# Antibody substitutions against a double-stranded RNA-binding domain

This site asks an antibody to cover a chemically mixed surface, where a helix and its adjoining loop expose aliphatic side chains and backbone among histidines and charged residues. The target is the DRBM domain of bovine interferon-inducible double-stranded RNA-dependent protein kinase activator A. All structures and effects on binding are a prediction model's judgments, not measurements.

Target: NPIGSLQELAIHHGWRLPEYTLSQEGGPAHKREYTTICRLESFMETGKGASKKQAKRNAAEKFLAKFSN

Starting antibody Fv: VH: QVQLQESGPGLVKPSQTLSLTCSFSGFSLSKSMYAVGWIRQPSGKGLEWLAYITSFDVKVYNPSLKSRLTISKDTSKNQVSLKITSVTAADTAVYFCARLSSSGYDYWGQGTLVTVSS VL: DIQMTQSTSSLSASVGDRVTITCRASQRVGEYLAWYQQKPGKAVKLLIYYADDLQSGVPSRFSGSGSGTDYTLTISSLQQEDFATYFCQQMADHPFTFGQGTKLEIK

Backbone model:
């Protein structure tokens, strides 16, 4: 659960929690695409998915990869 | 079983330092993604968030009280302590400690009443 | 500081009623909104986190909803044990502020 993992990371560093903003949505009903921006401190990442939740997960996963050491 | 319990002096005189201890079991602050925080409630009033401390010794304070607060931990004893300097009657409250996780403050102690009085 | 407002301080209801308690934030808090139950002499209990996720062990009659600045806690069929004070809390930014509480009383 990358959304939950990013929340834990933010708490652990004493940061405010990540902010997710829907930046785009489009496509026909059977092929919707959502783009979400995840912002935490001075960093940001985007994620795309077939649902708002999947786009959010993908953004969080990219964000976590930045801290994967 | 996760449990937290507060202990404190009960009565403190104005201008003195209030010291509180949270003793907990069922989790650790040495190898976890948890934090322990302090929240207080004056009689008949709402809850006021004070501070938390993480397993990495990161300390976060309510800015309105930061100059008077000190939070610390002793991971070998499973304890977190809070000190509040220069107390006044406004610091009279029930003080709670609680565990912070990604789900919020998921386990709370029963609270301990501290009265500031001459 | 993000201010949390529970516009109703006291609410009277009967067993079996559907009850809705509201909470408004002074700015967007995303989904970082929790609901707590407080009864005299008992530890505070987390009910809902992340705006609409039910905490383990909490009855399914409790639910949360909302987004942006406006959030609600709903009890679908009120039970006698649900008479308590309910607080919302934002966890988007420090300090993690609480609403002033809504006391749910027997009608």
């Amino acid at each position: 659960n990358p959304i939950g993992s990013l929340q834990e990371l933010a708490i652990h560093h004493g940061w405010r929690l990540p902010e997710y903003t829907l930046s785009q949505e489009g496509g026909p009903a059977h092929k919707r695409e959502y783009t979400t921006i995840c912002r935490l401190e001075s960093f940001m990442e985007t994620g795309k998915g077939a649902s708002k939740k999947q786009a959010k997960r993908n953004a969080a996963e990219k964000f976590l990869a930045k801290f994967s050491n | 079983q996760v449990q937290l319990q507060e202990s404190g002096p009960g009565l403190v005189k104005p201008s003195q330092t209030l010291s509180l201890t949270c003793s907990f079991s069922g989790f650790s602050l040495s190898k976890s993604m948890y934090a322990v925080g302090w929240i207080r409630q004056p009689s008949g009033k709402g809850l006021e968030w004070l501070a938390y401390i993480t397993s990495f010794d990161v300390k976060v304070y309510n800015p309105s009280l930061k100059s008077r607060l000190t939070i610390s931990k002793d991971t070998s004893k499973n304890q977190v302590s809070l000190k509040i300097t220069s107390v006044t009657a406004a610091d009279t409250a029930v003080y709670f400690c609680a565990r912070l996780s990604s789900s919020g403050y998921d386990y709370w102690g029963q609270g301990t009443l501290v009265t500031v009085s001459s | 500081d993000i201010q949390m407002t529970q516009s109703t301080s006291s609410l009277s209801a009967s067993v079996g009623d559907r009850v809705t308690i509201t909470c408004r934030a002074s700015q967007r808090v995303g989904e970082y909104l929790a609901w707590y139950q407080q009864k005299p002499g008992k530890a505070v209990k987390l009910l809902i986190y992340y705006a609409d996720d039910l905490q383990s062990g909490v009855p399914s009659r409790f639910s949360g909803s909302g987004s942006g600045t406006d959030y609600t806690l709903t009890i679908s069929s009120l039970q006698q044990e649900d008479f308590a004070t309910y607080f919302c809390q934002q966890m988007a930014d420090h300090p993690f502020t609480f609403g002033q509480g809504t006391k749910l009383e027997i009608k």

Numbering is sequential along each chain, and antibody residues are marked heavy or light. Each step modifies the template, meaning the best design so far.

## 1. Heavy Phe56Leu, Val60Ser and Leu100Met

Heavy Phe56 rests against target His12, heavy Val60 grazes target Gly14, and heavy Leu100 meets target Ile11. The combination is predicted to be deleterious and is dropped. The model cannot place the antibody confidently, so contacts offer no explanation.

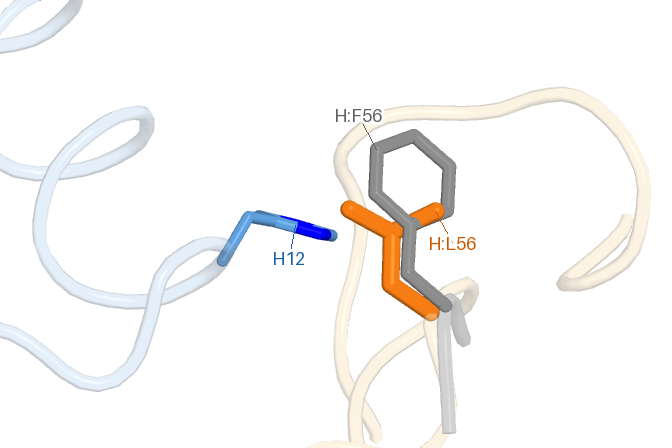
Heavy Phe56Leu near target His12, with the old side chain gray, the new one orange and the target blue. Each close-up shows one of several predicted models, with close polar atoms joined by dashes; the description keeps to bonds found in a majority of the models.

## 2. Heavy Tyr52Gln and Thr54Ser, light Tyr50Ser

Heavy Tyr52 and Thr54 lie against target Ile11 and His12 respectively, while light Tyr50 hydrogen-bonds to target Lys56. By the model, this variant is far less likely to bind, and the template stands. No reliable pose emerges, though losing two aromatic rings may remove important packing.

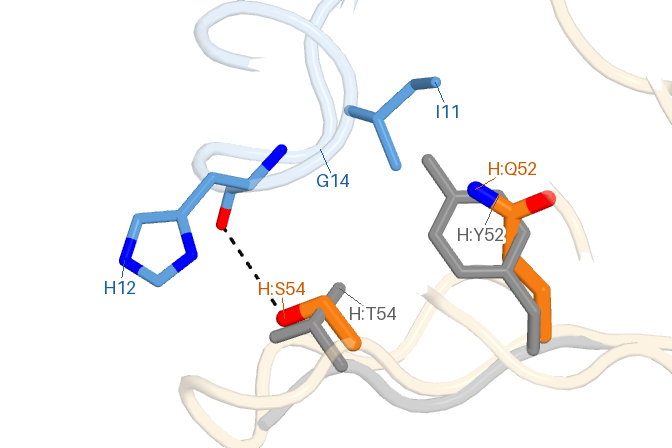
Heavy Thr54Ser and Tyr52Gln with target Ile11, His12 and Gly14.

## 3. Heavy Phe56Ile

The phenylalanine covering target His12 now changes alone. The substitution is predicted to be beneficial and enters the template. Isoleucine keeps that contact, heavy Thr54 gains a hydrogen bond to the target His12 backbone, and heavy Val58 reaches target His13. The compact, branched side chain may let CDR-H2 settle closer to the helix end.

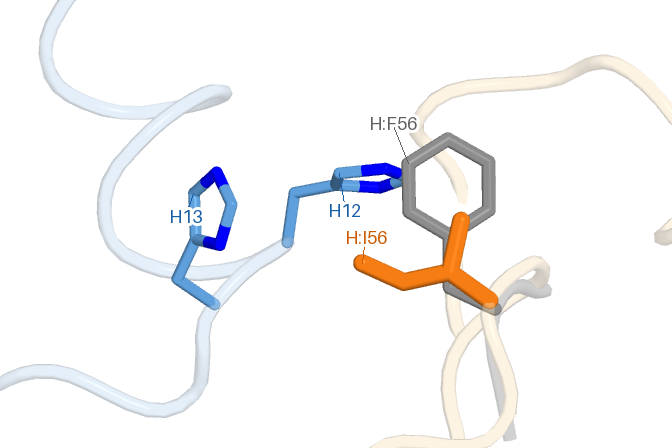
Heavy Phe56Ile beside target His12 and His13.

## 4. Heavy Ser32Ile

Heavy Ser32 only brushes target His12. The model rates binding less likely with isoleucine, so serine stays. The new side chain leans on target His12 while heavy Met33 loses its contact there, suggesting that it displaces a useful neighbor.

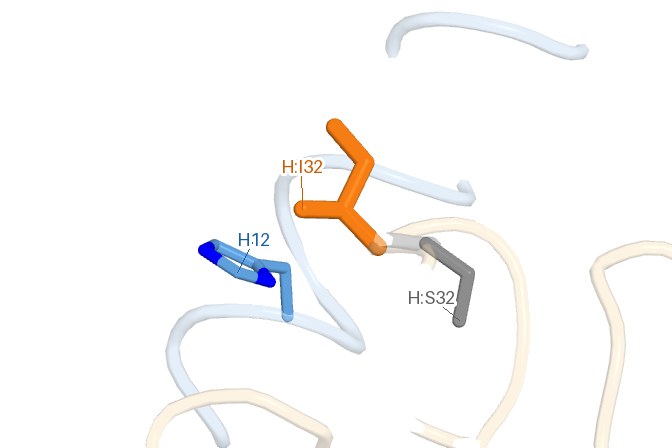
Heavy Ser32Ile next to target His12.

## 5. Heavy Ser102Tyr

Heavy Ser102, in CDR-H3, skims target Gly4, Gln7, Glu8 and Ile11. The predicted effect is neutral, and the template is unchanged. Tyrosine lies against target Gly4 and Glu8, and its backbone hydrogen-bonds to target Gln7. These added contacts bring no evident advantage on their own.

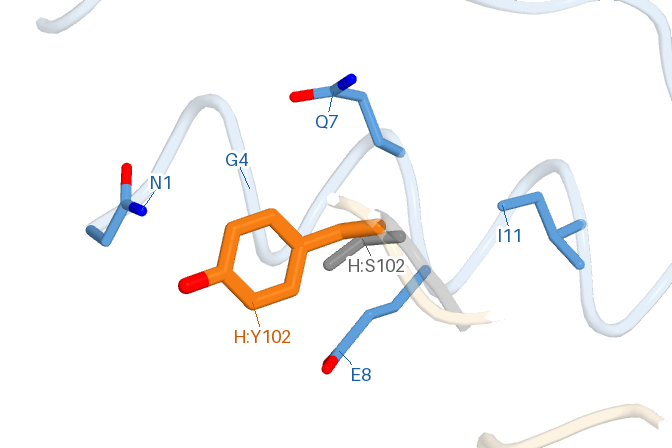
Heavy Ser102Tyr with target Asn1, Gly4, Gln7, Glu8 and Ile11.

## 6. Heavy Ser32His

The serine at the edge of target His12 becomes histidine. This is predicted to be deleterious and is not kept. Its contact remains marginal, and heavy Thr54 loses its hydrogen bond, although heavy Val58 and Ser102 gain contacts with target His12 and Gly4 respectively. Both larger residues tried here seem to disturb how neighbors hold target His12.

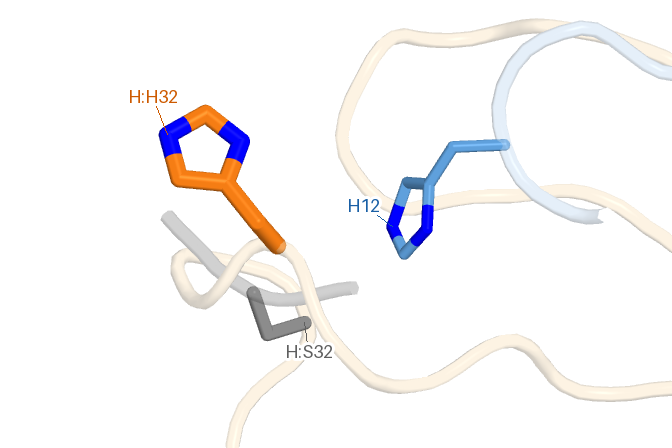
Heavy Ser32His next to target His12.

## 7. Heavy Ser32Ile and Ser102Tyr, light Ala92Tyr

Both serines touch the target helix lightly, and light Ala92 shares a backbone hydrogen bond with target Leu17. Modelled binding becomes less likely, so none is adopted. All three new side chains add contacts, including a hydrogen bond from light Tyr92 to target Arg16. However, heavy Met33, Thr54 and Val58 lose interactions with target His12 or His13, which may outweigh the gains.

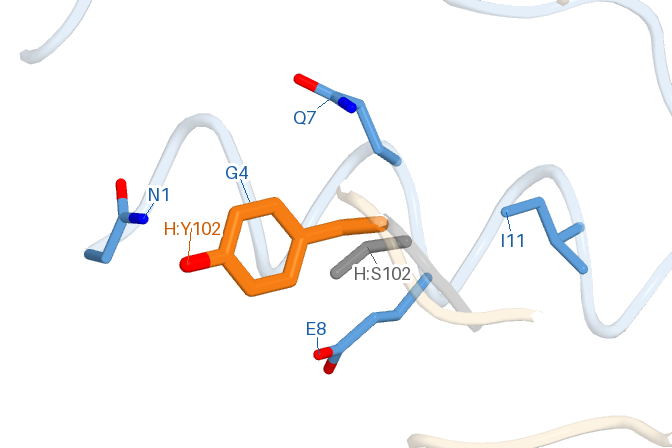
Heavy Ser102Tyr among target Asn1, Gly4, Gln7, Glu8 and Ile11.

## 8. Heavy Ser102Tyr and Ser103Arg, light His94Phe

Heavy Ser102 skims the helix, heavy Ser103 has no consistent target contact, and light His94 sits against target Gly14. Together the substitutions are predicted to be beneficial, and all three join the template.

Heavy Tyr102 covers target Gly4, Gln7 and Glu8, light Phe94 spans target Gly14, Trp15 and Arg16, and light Met91 now meets target Leu17. Heavy Arg103 finds no steady partner on the target. Broader coverage of the loop is a plausible reason, since the tyrosine alone is neutral in step 5, but no single substitution can be credited.

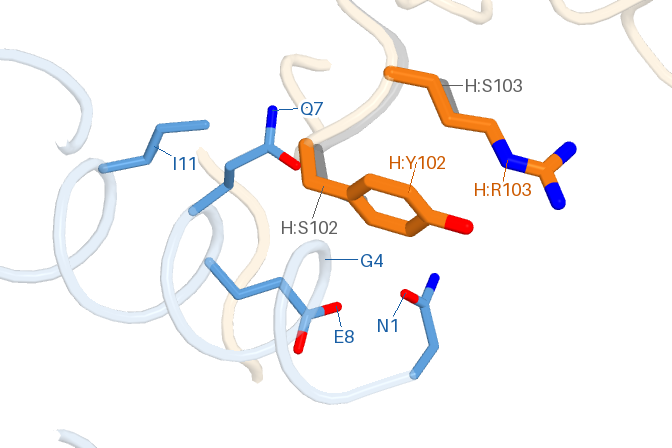
Heavy Ser102Tyr and Ser103Arg with target Asn1, Gly4, Gln7, Glu8 and Ile11.

## 9. Heavy Tyr52Ile

In this template, heavy Tyr52 presses on target Ile11 and hydrogen-bonds to its backbone. Replacement makes binding far less likely, by the model, and tyrosine stays. Isoleucine scarcely reaches target Ile11, and other residues lose packing with target Gly14, Arg16 and Leu17, despite two new hydrogen bonds elsewhere. The position probably needs tyrosine's reach, its hydroxyl or both.

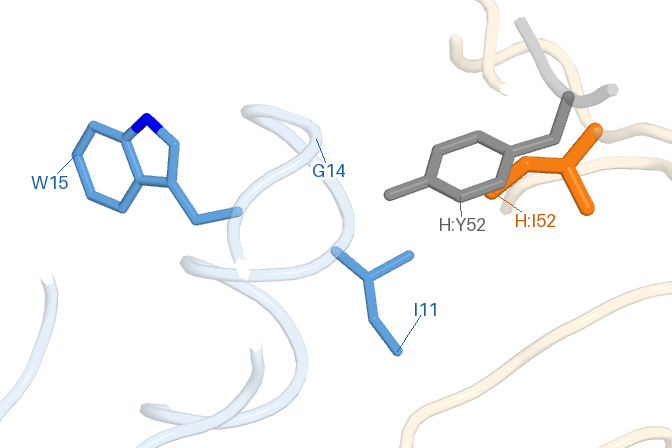
Heavy Tyr52Ile beside target Ile11, Gly14 and Trp15.

## 10. Heavy Met33Glu, Ser55Phe and Val60Ile

Heavy Met33 lies across target Glu8, Leu9 and His12, heavy Ser55 grazes that histidine, and heavy Val60 meets target Gly14. The set is predicted to be deleterious and is discarded. Heavy Phe55 and Ser32 now engage target His12 and heavy Ile60 keeps the glycine contact, but heavy Glu33 retains only a faint touch on target Glu8. Trading nonpolar packing for adjacent negative charges may explain the cost.

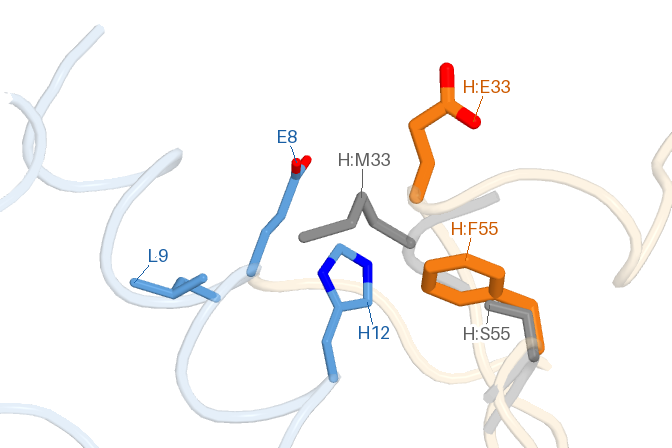
Heavy Met33Glu and Ser55Phe with target Glu8, Leu9 and His12.

## 11. Heavy Val58Thr and Tyr102Ser, light Phe94His

Heavy Val58 contacts target His13, while the two aromatics from step 8 cover helix and loop. The model finds this variant much less likely to bind, and the template holds. Both reverted positions shrink to their earlier footprints, and heavy Thr58 hydrogen-bonds to the target His12 backbone in place of heavy Thr54. Lost aromatic coverage is a likely cause, though the threonine may contribute.

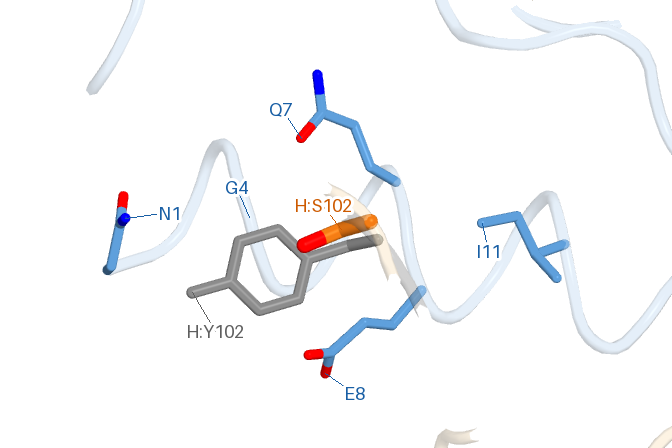
Heavy Tyr102Ser with target Asn1, Gly4, Gln7, Glu8 and Ile11.

## 12. Light Tyr32Trp

Light Tyr32 nestles among target Gln7, Leu17 and Pro18, hydrogen-bonding to the proline's backbone. Tryptophan is predicted to be strongly deleterious and is rejected. It preserves those interactions and adds target Tyr20, while light Tyr50 gains target Ile3. The contacts do not explain this result.

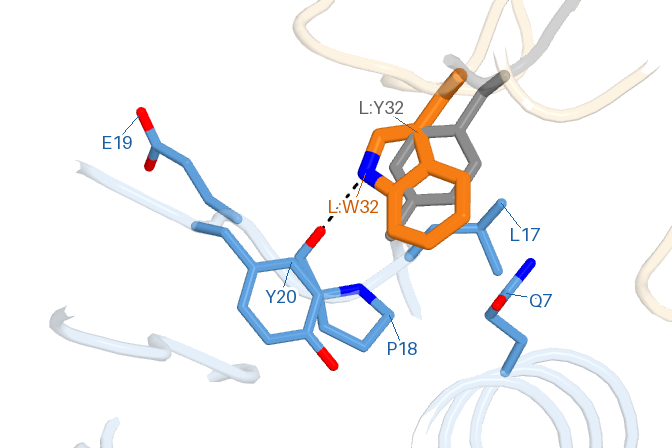
Light Tyr32Trp among target Gln7, Leu17, Pro18, Glu19 and Tyr20.

## 13. Heavy Tyr52His and Ser101Asn, light Tyr32Phe

Heavy Tyr52 and light Tyr32 hydrogen-bond to the target backbone at Ile11 and Pro18 respectively, and heavy Ser101 brushes target Ile11. Binding is computed to be far less likely, so the template remains. There is no trustworthy pose to inspect, but removing both hydroxyls is a plausible cause.

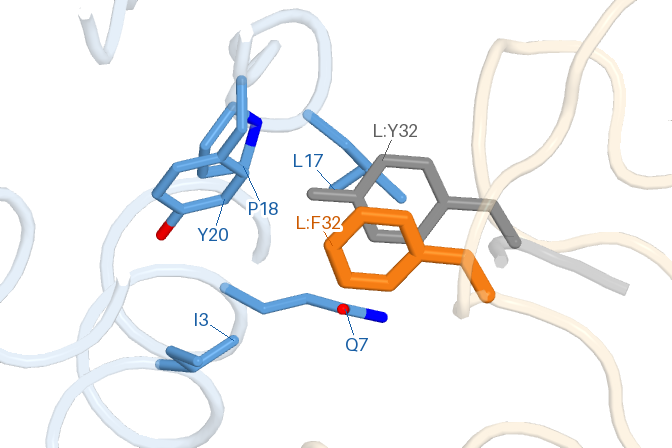
Light Tyr32Phe with target Ile3, Gln7, Leu17, Pro18 and Tyr20.

## 14. Heavy Val58Ala

Heavy Val58 rests on target His13. By the model, the alanine variant is about as likely to bind, and valine is retained. Alanine still reaches the histidine, now joined by heavy Ile56, while heavy Tyr52 exchanges its hydrogen bond for contact with target Gly14. Neighbors appear to compensate, which suggests that this bond alone does not account for the tyrosine's value.

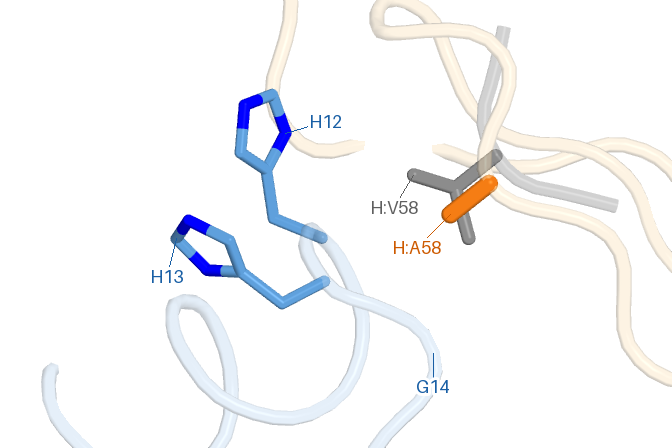
Heavy Val58Ala beside target His12, His13 and Gly14.

## 15. Heavy Ile56Tyr and Tyr102Leu, light Tyr32Phe

Heavy Ile56 meets target His12, heavy Tyr102 covers target Gly4, Gln7 and Glu8, and light Tyr32 hydrogen-bonds to target Pro18. The prediction is strongly deleterious, and nothing carries forward. With the pose uncertain, crowding at the helix end and the missing light-chain hydroxyl are only possible explanations.

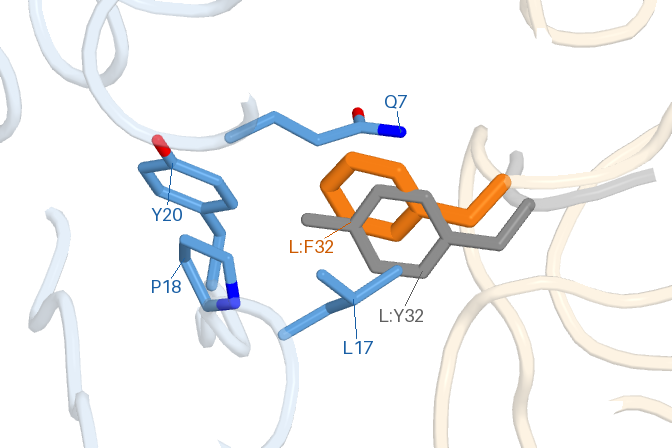
Light Tyr32Phe near target Gln7, Leu17, Pro18 and Tyr20.

## 16. Light Glu31Gln, Met91Ile and Phe94Leu

Light Glu31 forms a salt bridge with target Lys56, light Met91 touches target Leu17, and light Phe94 spans target Gly14 to Arg16. The resulting antibody is far less likely to bind, by the model, and is set aside. Isoleucine keeps its contact, but glutamine loses the salt bridge and leucine only grazes target Gly14. CDR-H2 also sheds contacts, so the cost may be spread across the interface.

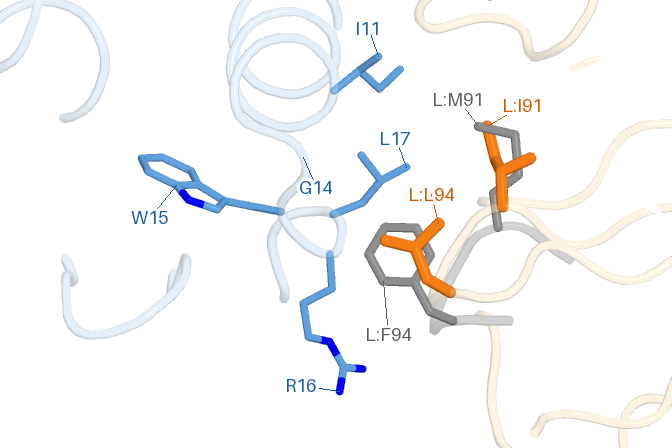
Light Phe94Leu and Met91Ile with target Ile11, Gly14, Trp15, Arg16 and Leu17.

## 17. Heavy Ser101Tyr and Tyr102His, light Tyr50Leu

Heavy Ser101 brushes target Ile11, heavy Tyr102 lies along the helix, and light Tyr50 now only skims target Ile3, Gln7 and Lys56. These substitutions are predicted to be highly deleterious, leaving the template intact. The model settles on no dependable pose, and the cause remains unresolved.

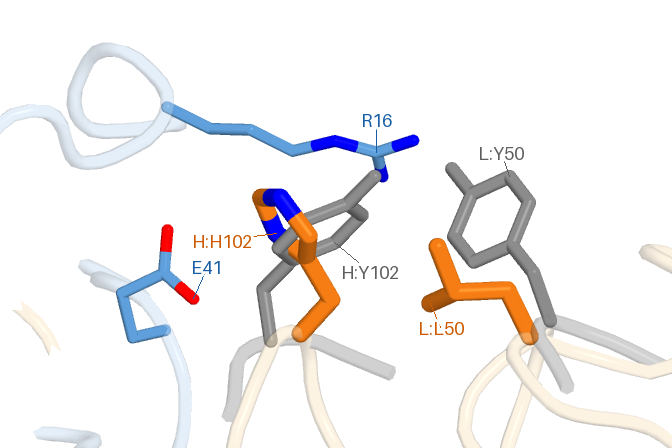
Heavy Tyr102His and light Tyr50Leu with target Arg16 and Glu41, the old binder overlaid on the new pose.

## The final design and what the target wants

The best design is the template from step 8, carrying heavy Phe56Ile, Ser102Tyr and Ser103Arg with light His94Phe. By the model it is far more likely to bind than the starting antibody, although its interface is predicted with only moderate confidence.

Final antibody Fv: VH: QVQLQESGPGLVKPSQTLSLTCSFSGFSLSKSMYAVGWIRQPSGKGLEWLAYITSIDVKVYNPSLKSRLTISKDTSKNQVSLKITSVTAADTAVYFCARLSYRGYDYWGQGTLVTVSS VL: DIQMTQSTSSLSASVGDRVTITCRASQRVGEYLAWYQQKPGKAVKLLIYYADDLQSGVPSRFSGSGSGTDYTLTISSLQQEDFATYFCQQMADFPFTFGQGTKLEIK

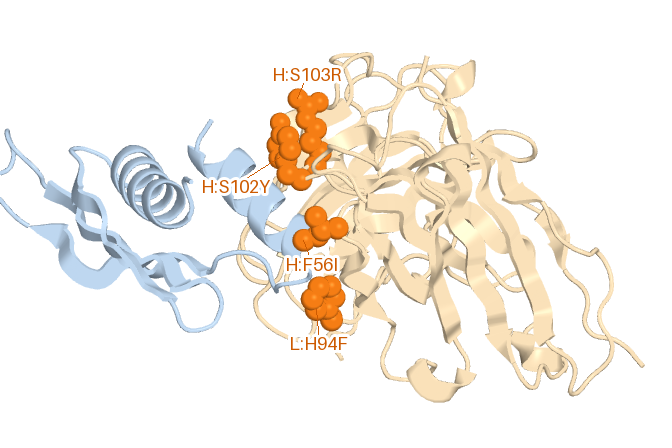
The final complex, with the target pale blue, the binder pale orange and side chains that differ from the start as orange spheres.

The predictions most clearly favor tyrosine at heavy 52, against target Ile11, and at light 32, against target Gln7, Leu17 and Pro18. Around target His12 they favor nonpolar heavy Met33, hydrogen-bonding heavy Thr54 and compact heavy Ile56, with a small serine at heavy 32. Heavy 58 accepts valine or alanine.

Combined substitutions give less direct support for phenylalanine at light 94 across the target loop, tyrosine at heavy 102 along the helix, and an acid at light 31 facing target Lys56. Heavy Val60 and Leu100 and light Met91 and Asp93 complete the modelled interface, but none is tested alone.

The predictions argue against bulk at heavy 32, a shorter residue at heavy 52, tryptophan at light 32 and, tentatively, an acid facing target Glu8. They favor preserving the existing hold on target Ile11 and His12 over simply adding contacts.